Redesigning an antibody against a bacterial cytoskeletal protein

The target is a polymer-forming cytoskeletal protein from Candidatus Pelagibacteraceae. The site spans its N-terminal tail and a stretch of beta strands, where exposed hydrophobic side chains lie among many acidic residues.

Target sequence: MVNKTKSVLVSDVKIKGNITEKESIIIDGEIEGNINAEIVETFENSFVKGNIKSKETVIGGKLKGNIDSDSVHIKKTADVDGAIKQKTLSIEEGSLLTIKTEIKK

Starting antibody Fv: VH: QVQLQQSGAELSKPGASVKMSCKASGYFLTKYEMHWIKQRPGQGLEWIGYIYLSEGDTEYNQNFKDKATLTADKSSSTAYMELSSLTSEDSAVYYCARNHAFAYYWGQGTTLTVSS VL: DIQLTQSPSSLAVSAGDNVTMSCKSSQSLYSPKDRINLLAWYQQKPGQSPKLLIYWGSRRDSGVPDRFTGSGSGTDFTLTISRVQVEDLAIYYCHQLLDGSTFGGGTKLEIK

All structures and effects on binding here are a prediction model's estimates, not measurements. Antibody residues carry HC or LC for the heavy or light chain, and residues without a chain label belong to the target. Numbering runs sequentially along each chain. Each trial modifies the incumbent, the best design so far.

The first trial is LC D99N, in CDR-L3, where the aspartate only grazes the target's Met1. Predicted affinity holds steady, and the starting design stays. The asparagine is just as peripheral, so charge here seems to matter little.

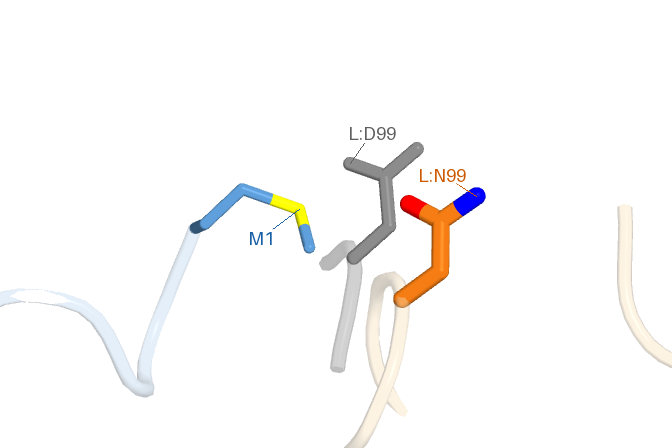
LC D99N beside target Met1, with the old side chain gray, the new one orange and target residues blue. In every panel, a dashed line is a polar contact in that particular model; the discussion ignores those that don't recur across predictions.

HC Y27R replaces a CDR-H1 tyrosine that rests against Val58 and His73. No real change in affinity is expected, and the tyrosine is kept. Arginine still touches His73 and trades Val58 for hydrogen bonds to Ser71 and Ser90, apparently an even exchange.

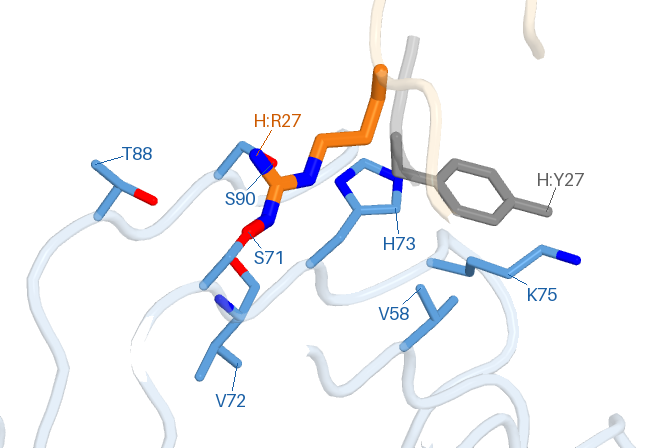
HC Y27R with target Val58, Ser71, His73 and Ser90.

HC Y27H changes the same tyrosine alongside LC W56V, whose CDR-L2 tryptophan covers Val8, Val10, Ile26 and Phe43. Predicted affinity falls, and both are dropped. Histidine preserves the tyrosine's contacts, but valine scarcely reaches Val8 and Val10, and LC Arg35 loses its salt bridge to Asp12. Uncovering the hydrophobic patch is the likelier cause, though the replacements are not tested separately.

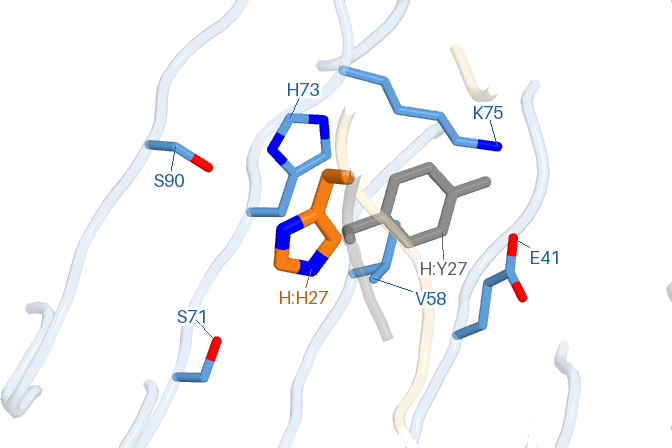
HC Y27H with target Val58 and His73.

Next come HC K31Y, at a CDR-H1 lysine lying against Ile39, and HC S54K, at a CDR-H2 serine with no lasting contact. The pair is expected to enhance affinity and joins the incumbent. Tyrosine maintains the Ile39 contact, while the new lysine forms salt bridges with Glu23 and Glu38. A ring suits the isoleucine and a positive charge suits the acidic loops, so either or both may contribute.

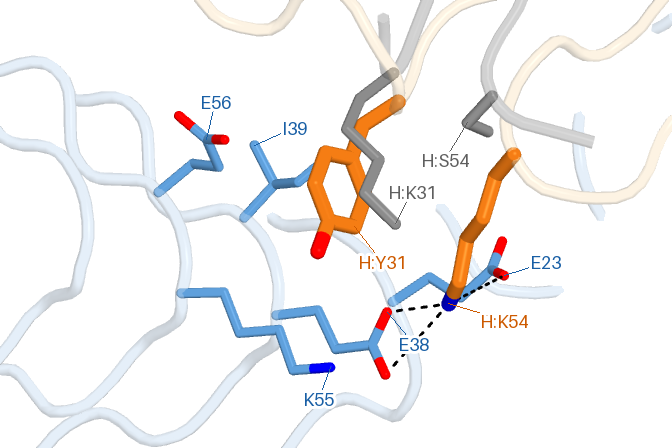
HC K31Y and HC S54K with target Glu23, Glu38 and Ile39.

LC D34N alters a CDR-L1 aspartate that touches Val8 and hydrogen-bonds to its backbone. Predicted affinity rises, and the replacement is carried forward. Asparagine keeps those interactions and also meets Ser7, while LC Lys33 gains a bond to the backbone of Lys4. A neutral amide probably costs less than a carboxylate to pull out of water and lay against this strand.

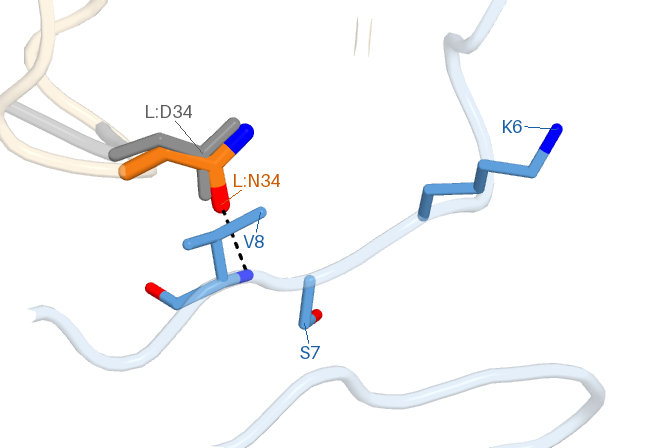
LC D34N with target Lys6, Ser7 and Val8.

HC N99E changes a CDR-H3 asparagine that brushes Asn3, and LC S31D changes a CDR-L1 serine with no stable partner on the target. Together they raise predicted affinity, making a new incumbent. The glutamate forms a salt bridge with Lys6, and the aspartate hydrogen-bonds to Asn3. Both give the target's N-terminal segment a polar partner, and the credit cannot be divided.

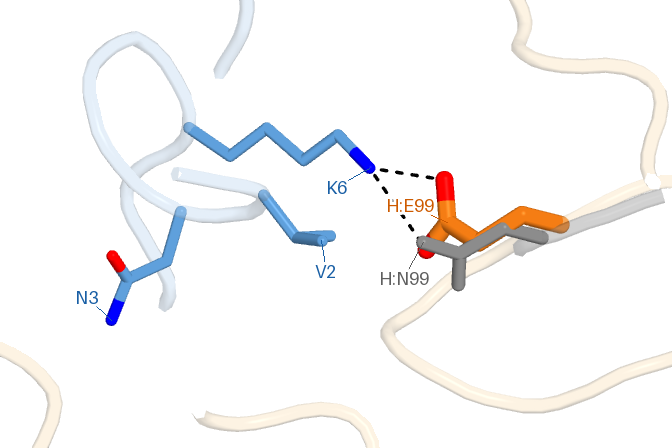
HC N99E with target Val2, Asn3 and Lys6.

LC K33R swaps a CDR-L1 lysine that now hydrogen-bonds to the backbone of Asn3, Lys4 and Lys6. Expected affinity is about the same, so lysine stays. Arginine bonds to the Lys6 backbone and to Ser7, suggesting that either long, positive hydrogen-bond donor can serve.

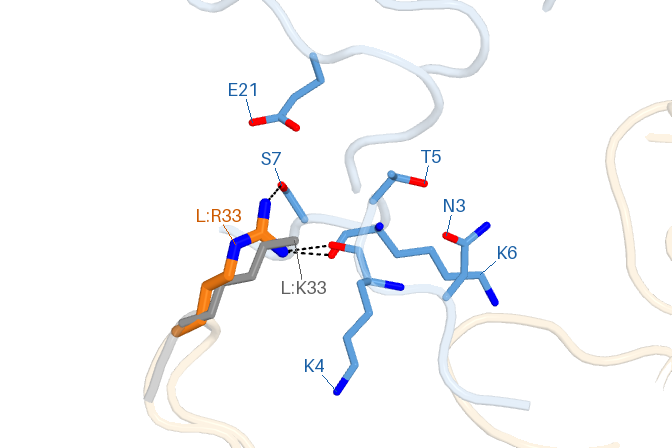
LC K33R with target Asn3, Lys4, Lys6 and Ser7.

In the framework, LC Y55R replaces a tyrosine that leans on Phe43. The prediction hardly moves, and the incumbent stands. Arginine also lies against Phe43, where its flat guanidinium group and long stem may substitute for the ring.

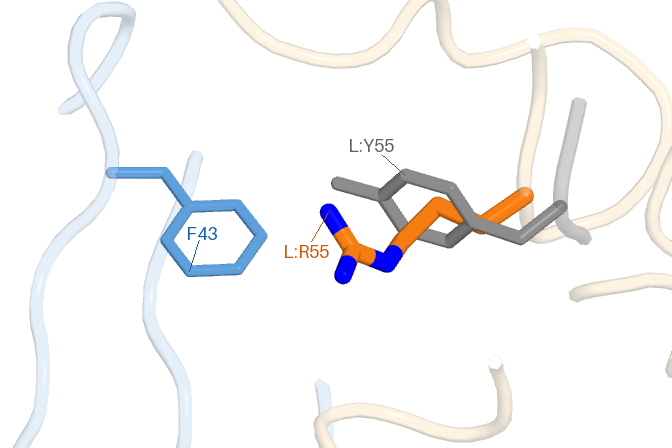
LC Y55R with target Phe43.

HC E55K reverses the charge of a CDR-H2 glutamate close to the target's Glu23. Predicted affinity stays level, and the replacement is not kept. The like-charge pairing disappears, but lysine hardly reaches Glu23. Perhaps water already screens the repulsion.

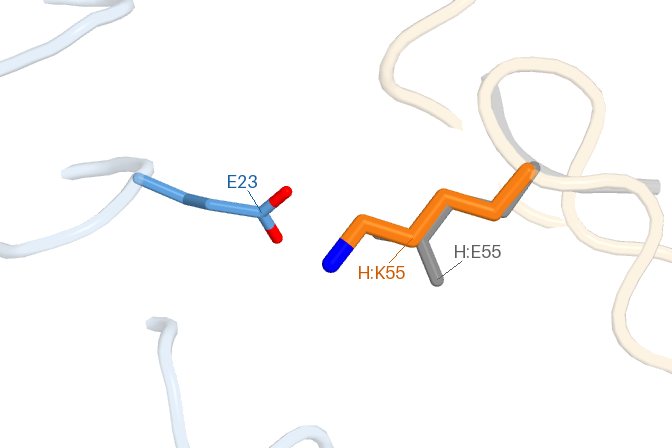
HC E55K with target Glu23.

HC F28G removes a CDR-H1 ring that contacts Ile39, Glu41, Glu56 and Val58, at a position whose backbone bonds to Glu56. Predicted affinity rises, and glycine enters the incumbent. The backbone bond survives, HC Thr30 now touches and hydrogen-bonds to Glu56, and HC Tyr31 bonds to Lys55, although HC Phe102 loses Asn3 and Val8. Glycine's flexibility may let the loop settle so that its neighbors fit better.

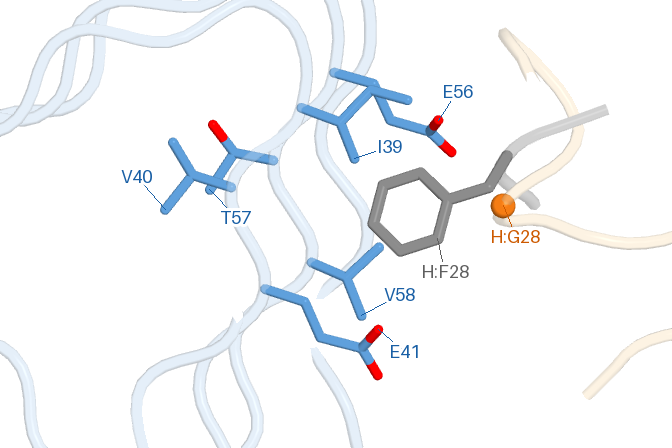
HC F28G with target Ile39, Glu41, Glu56 and Val58.

HC Y27E returns to the tyrosine on Val58 and His73. This replacement is expected to reduce affinity and is discarded. Glutamate touches His73 and Ser90 but leaves Val58, and HC Gly28 loses its bond to Glu56. Arginine gave up Val58 without penalty in the starting design, so the likelier problem is a shifted loop or added negative charge near an acidic surface.

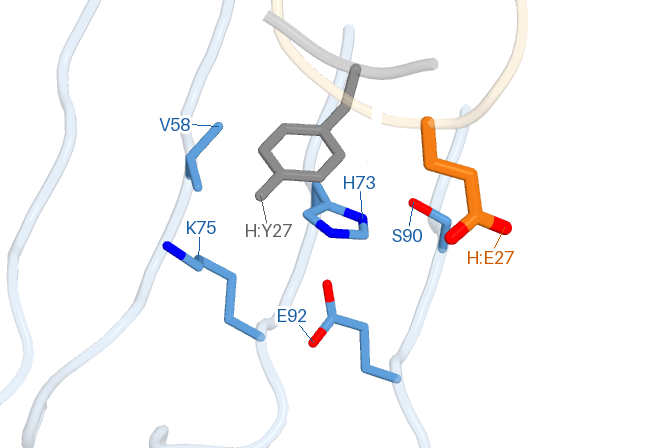
HC Y27E with target Val58, His73, Ser90 and Glu92.

The next trial pairs HC Y27F, at that same tyrosine, with LC R59G, at a CDR-L2 arginine that forms a salt bridge with Asp28 and rests on Phe43. Predicted affinity falls sharply, and neither is kept. Phenylalanine retains Val58 and His73, whereas glycine has no lasting contact. Losing the arginine is the most plausible cause, though it is not isolated and HC Tyr52 also loses a bond to Asn3.

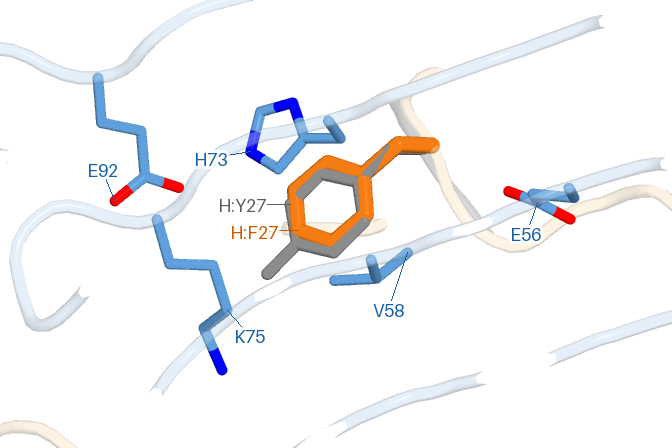
HC Y27F with target Val58 and His73.

HC T30N changes the threonine bonded to Glu56, while LC N34F changes the asparagine that touches Ser7 and bonds to the Val8 backbone. A large drop in predicted affinity leaves the incumbent in place. HC Asn30 disengages from the target. The phenylalanine lies along Lys6, Ser7 and Val8 without the hydrogen bond, and LC Lys33 lets go of Lys4. Lost polar contacts on either chain could explain the result.

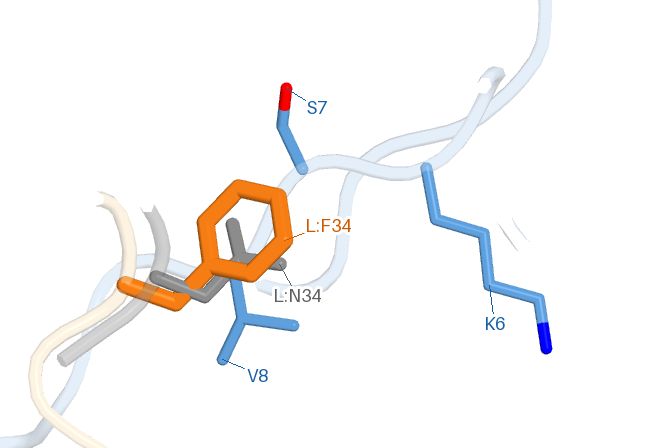
LC N34F with target Lys6, Ser7 and Val8.

LC N34F is then tried with HC L29N, at a CDR-H1 leucine that only skims Glu56. This pair is also expected to reduce affinity greatly and is set aside. HC Asn29 remains marginal, while the phenylalanine again lacks the bond to Val8. As the shared replacement, LC N34F is the main suspect: a ring probably cannot make up for hydrogen bonding to this backbone.

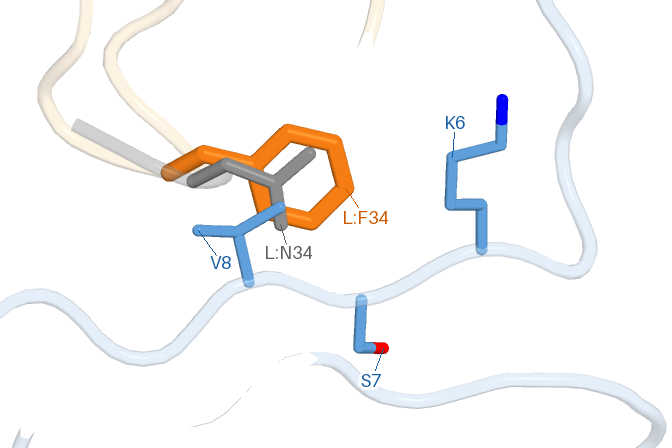
LC N34F, as paired with HC L29N, beside target Lys6, Ser7 and Val8.

HC G28S adds a small side chain to the glycine whose backbone bonds to Glu56. Predicted affinity falls, so glycine remains. Serine makes no steady contact, and HC Thr30 and HC Tyr31 lose interactions with Glu56, Glu38 and Lys55. This supports the idea that the loop adopts a shape most accessible to glycine.

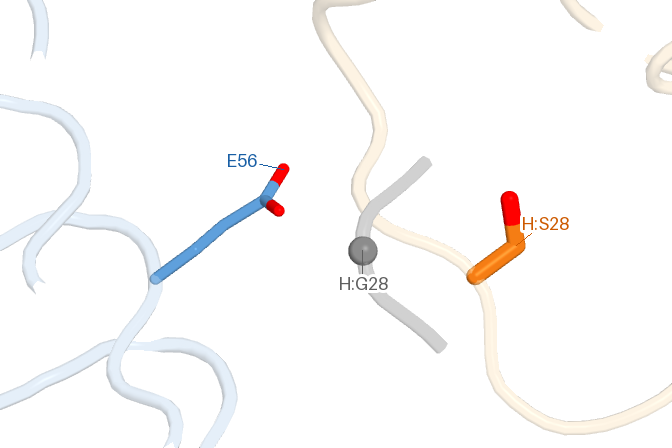
HC G28S with target Glu56.

HC Y27F, at the tyrosine on Val58 and His73, now accompanies HC Y31R, at the tyrosine that touches Glu38 and Ile39 and bonds to Lys55. The combination is expected to reduce affinity and is not adopted. Arginine keeps Ile39 and forms a salt bridge with Glu56, but HC Gly28 and HC Thr30 lose contacts with that glutamate, and the phenylalanine shifts from Val58 to Ser90. The loop's rearrangement, from either replacement, may outweigh the new bridge.

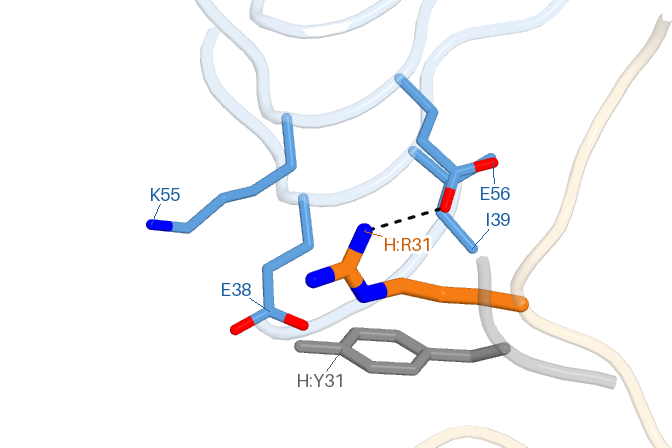
HC Y31R with target Glu38, Ile39, Lys55 and Glu56.

LC G100P puts proline in place of a CDR-L3 glycine that grazes Met1. Predicted affinity is essentially unchanged, as is the incumbent. Proline has no lasting contact, and HC Tyr50 no longer rests on Met1, suggesting some tolerance around the tail's tip.

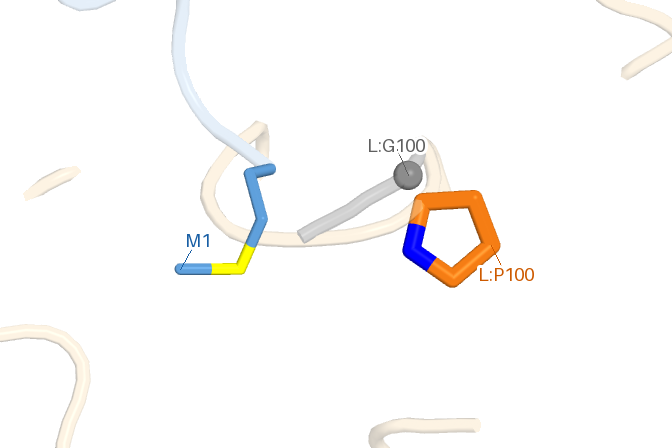
LC G100P with target Met1.

HC Y31F removes the hydroxyl from the tyrosine that meets Glu38, Ile39 and Lys55. Affinity is expected to stay about the same, and tyrosine is retained. Phenylalanine lies against the same residues without the hydrogen bond to Lys55, so the hydroxyl appears dispensable.

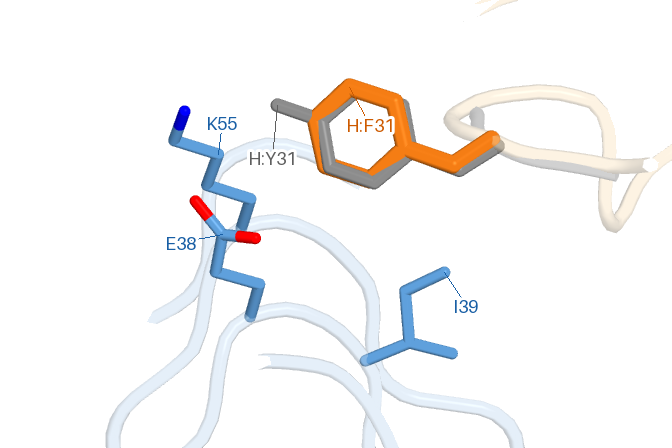
HC Y31F with target Glu38, Ile39 and Lys55.

The best design overall carries HC F28G, K31Y, S54K and N99E, with LC S31D and D34N. Its predicted affinity is far above that of the start, and its interface is modelled with confidence.

Final antibody Fv: VH: QVQLQQSGAELSKPGASVKMSCKASGYGLTYYEMHWIKQRPGQGLEWIGYIYLKEGDTEYNQNFKDKATLTADKSSSTAYMELSSLTSEDSAVYYCAREHAFAYYWGQGTTLTVSS VL: DIQLTQSPSSLAVSAGDNVTMSCKSSQSLYDPKNRINLLAWYQQKPGQSPKLLIYWGSRRDSGVPDRFTGSGSGTDFTLTISRVQVEDLAIYYCHQLLDGSTFGGGTKLEIK

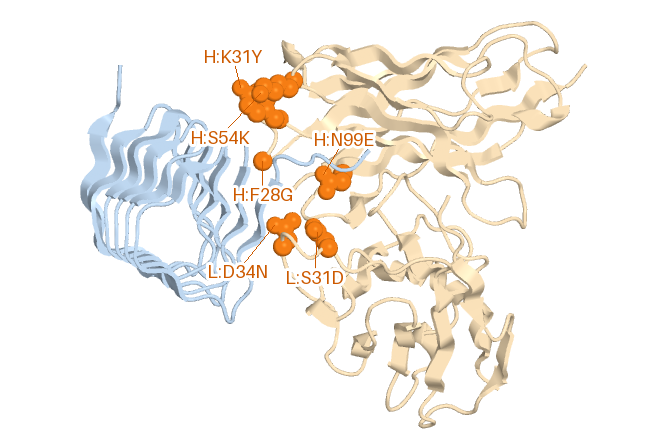
The final complex, with the target pale blue, the antibody pale orange and side chains that differ from the start as orange spheres.

Against this target, the predictions favor aromatic cover for the exposed hydrophobic residues: LC Trp56 on Val8 and Phe43, tyrosine or phenylalanine at HC 31 on Ile39, and HC Tyr27 on Val58 and His73, where arginine is also tolerated. Around these they favor charges that reach a partner, with HC Lys54 at Glu23 and Glu38, HC Glu99 at Lys6, LC Arg35 at Asp12 and LC Arg59 at Asp28.

They also favor hydrogen bonds to the target's N-terminal backbone, from asparagine at LC 34 and lysine or arginine at LC 33, and a glycine at HC 28 that appears to bring CDR-H1 onto Lys55 and Glu56. They argue against serine or phenylalanine at HC 28 and glutamate at HC 27. Judging from paired replacements, it also seems best to avoid shrinking LC Trp56, removing LC Arg59 or placing a bulky nonpolar ring at LC 34.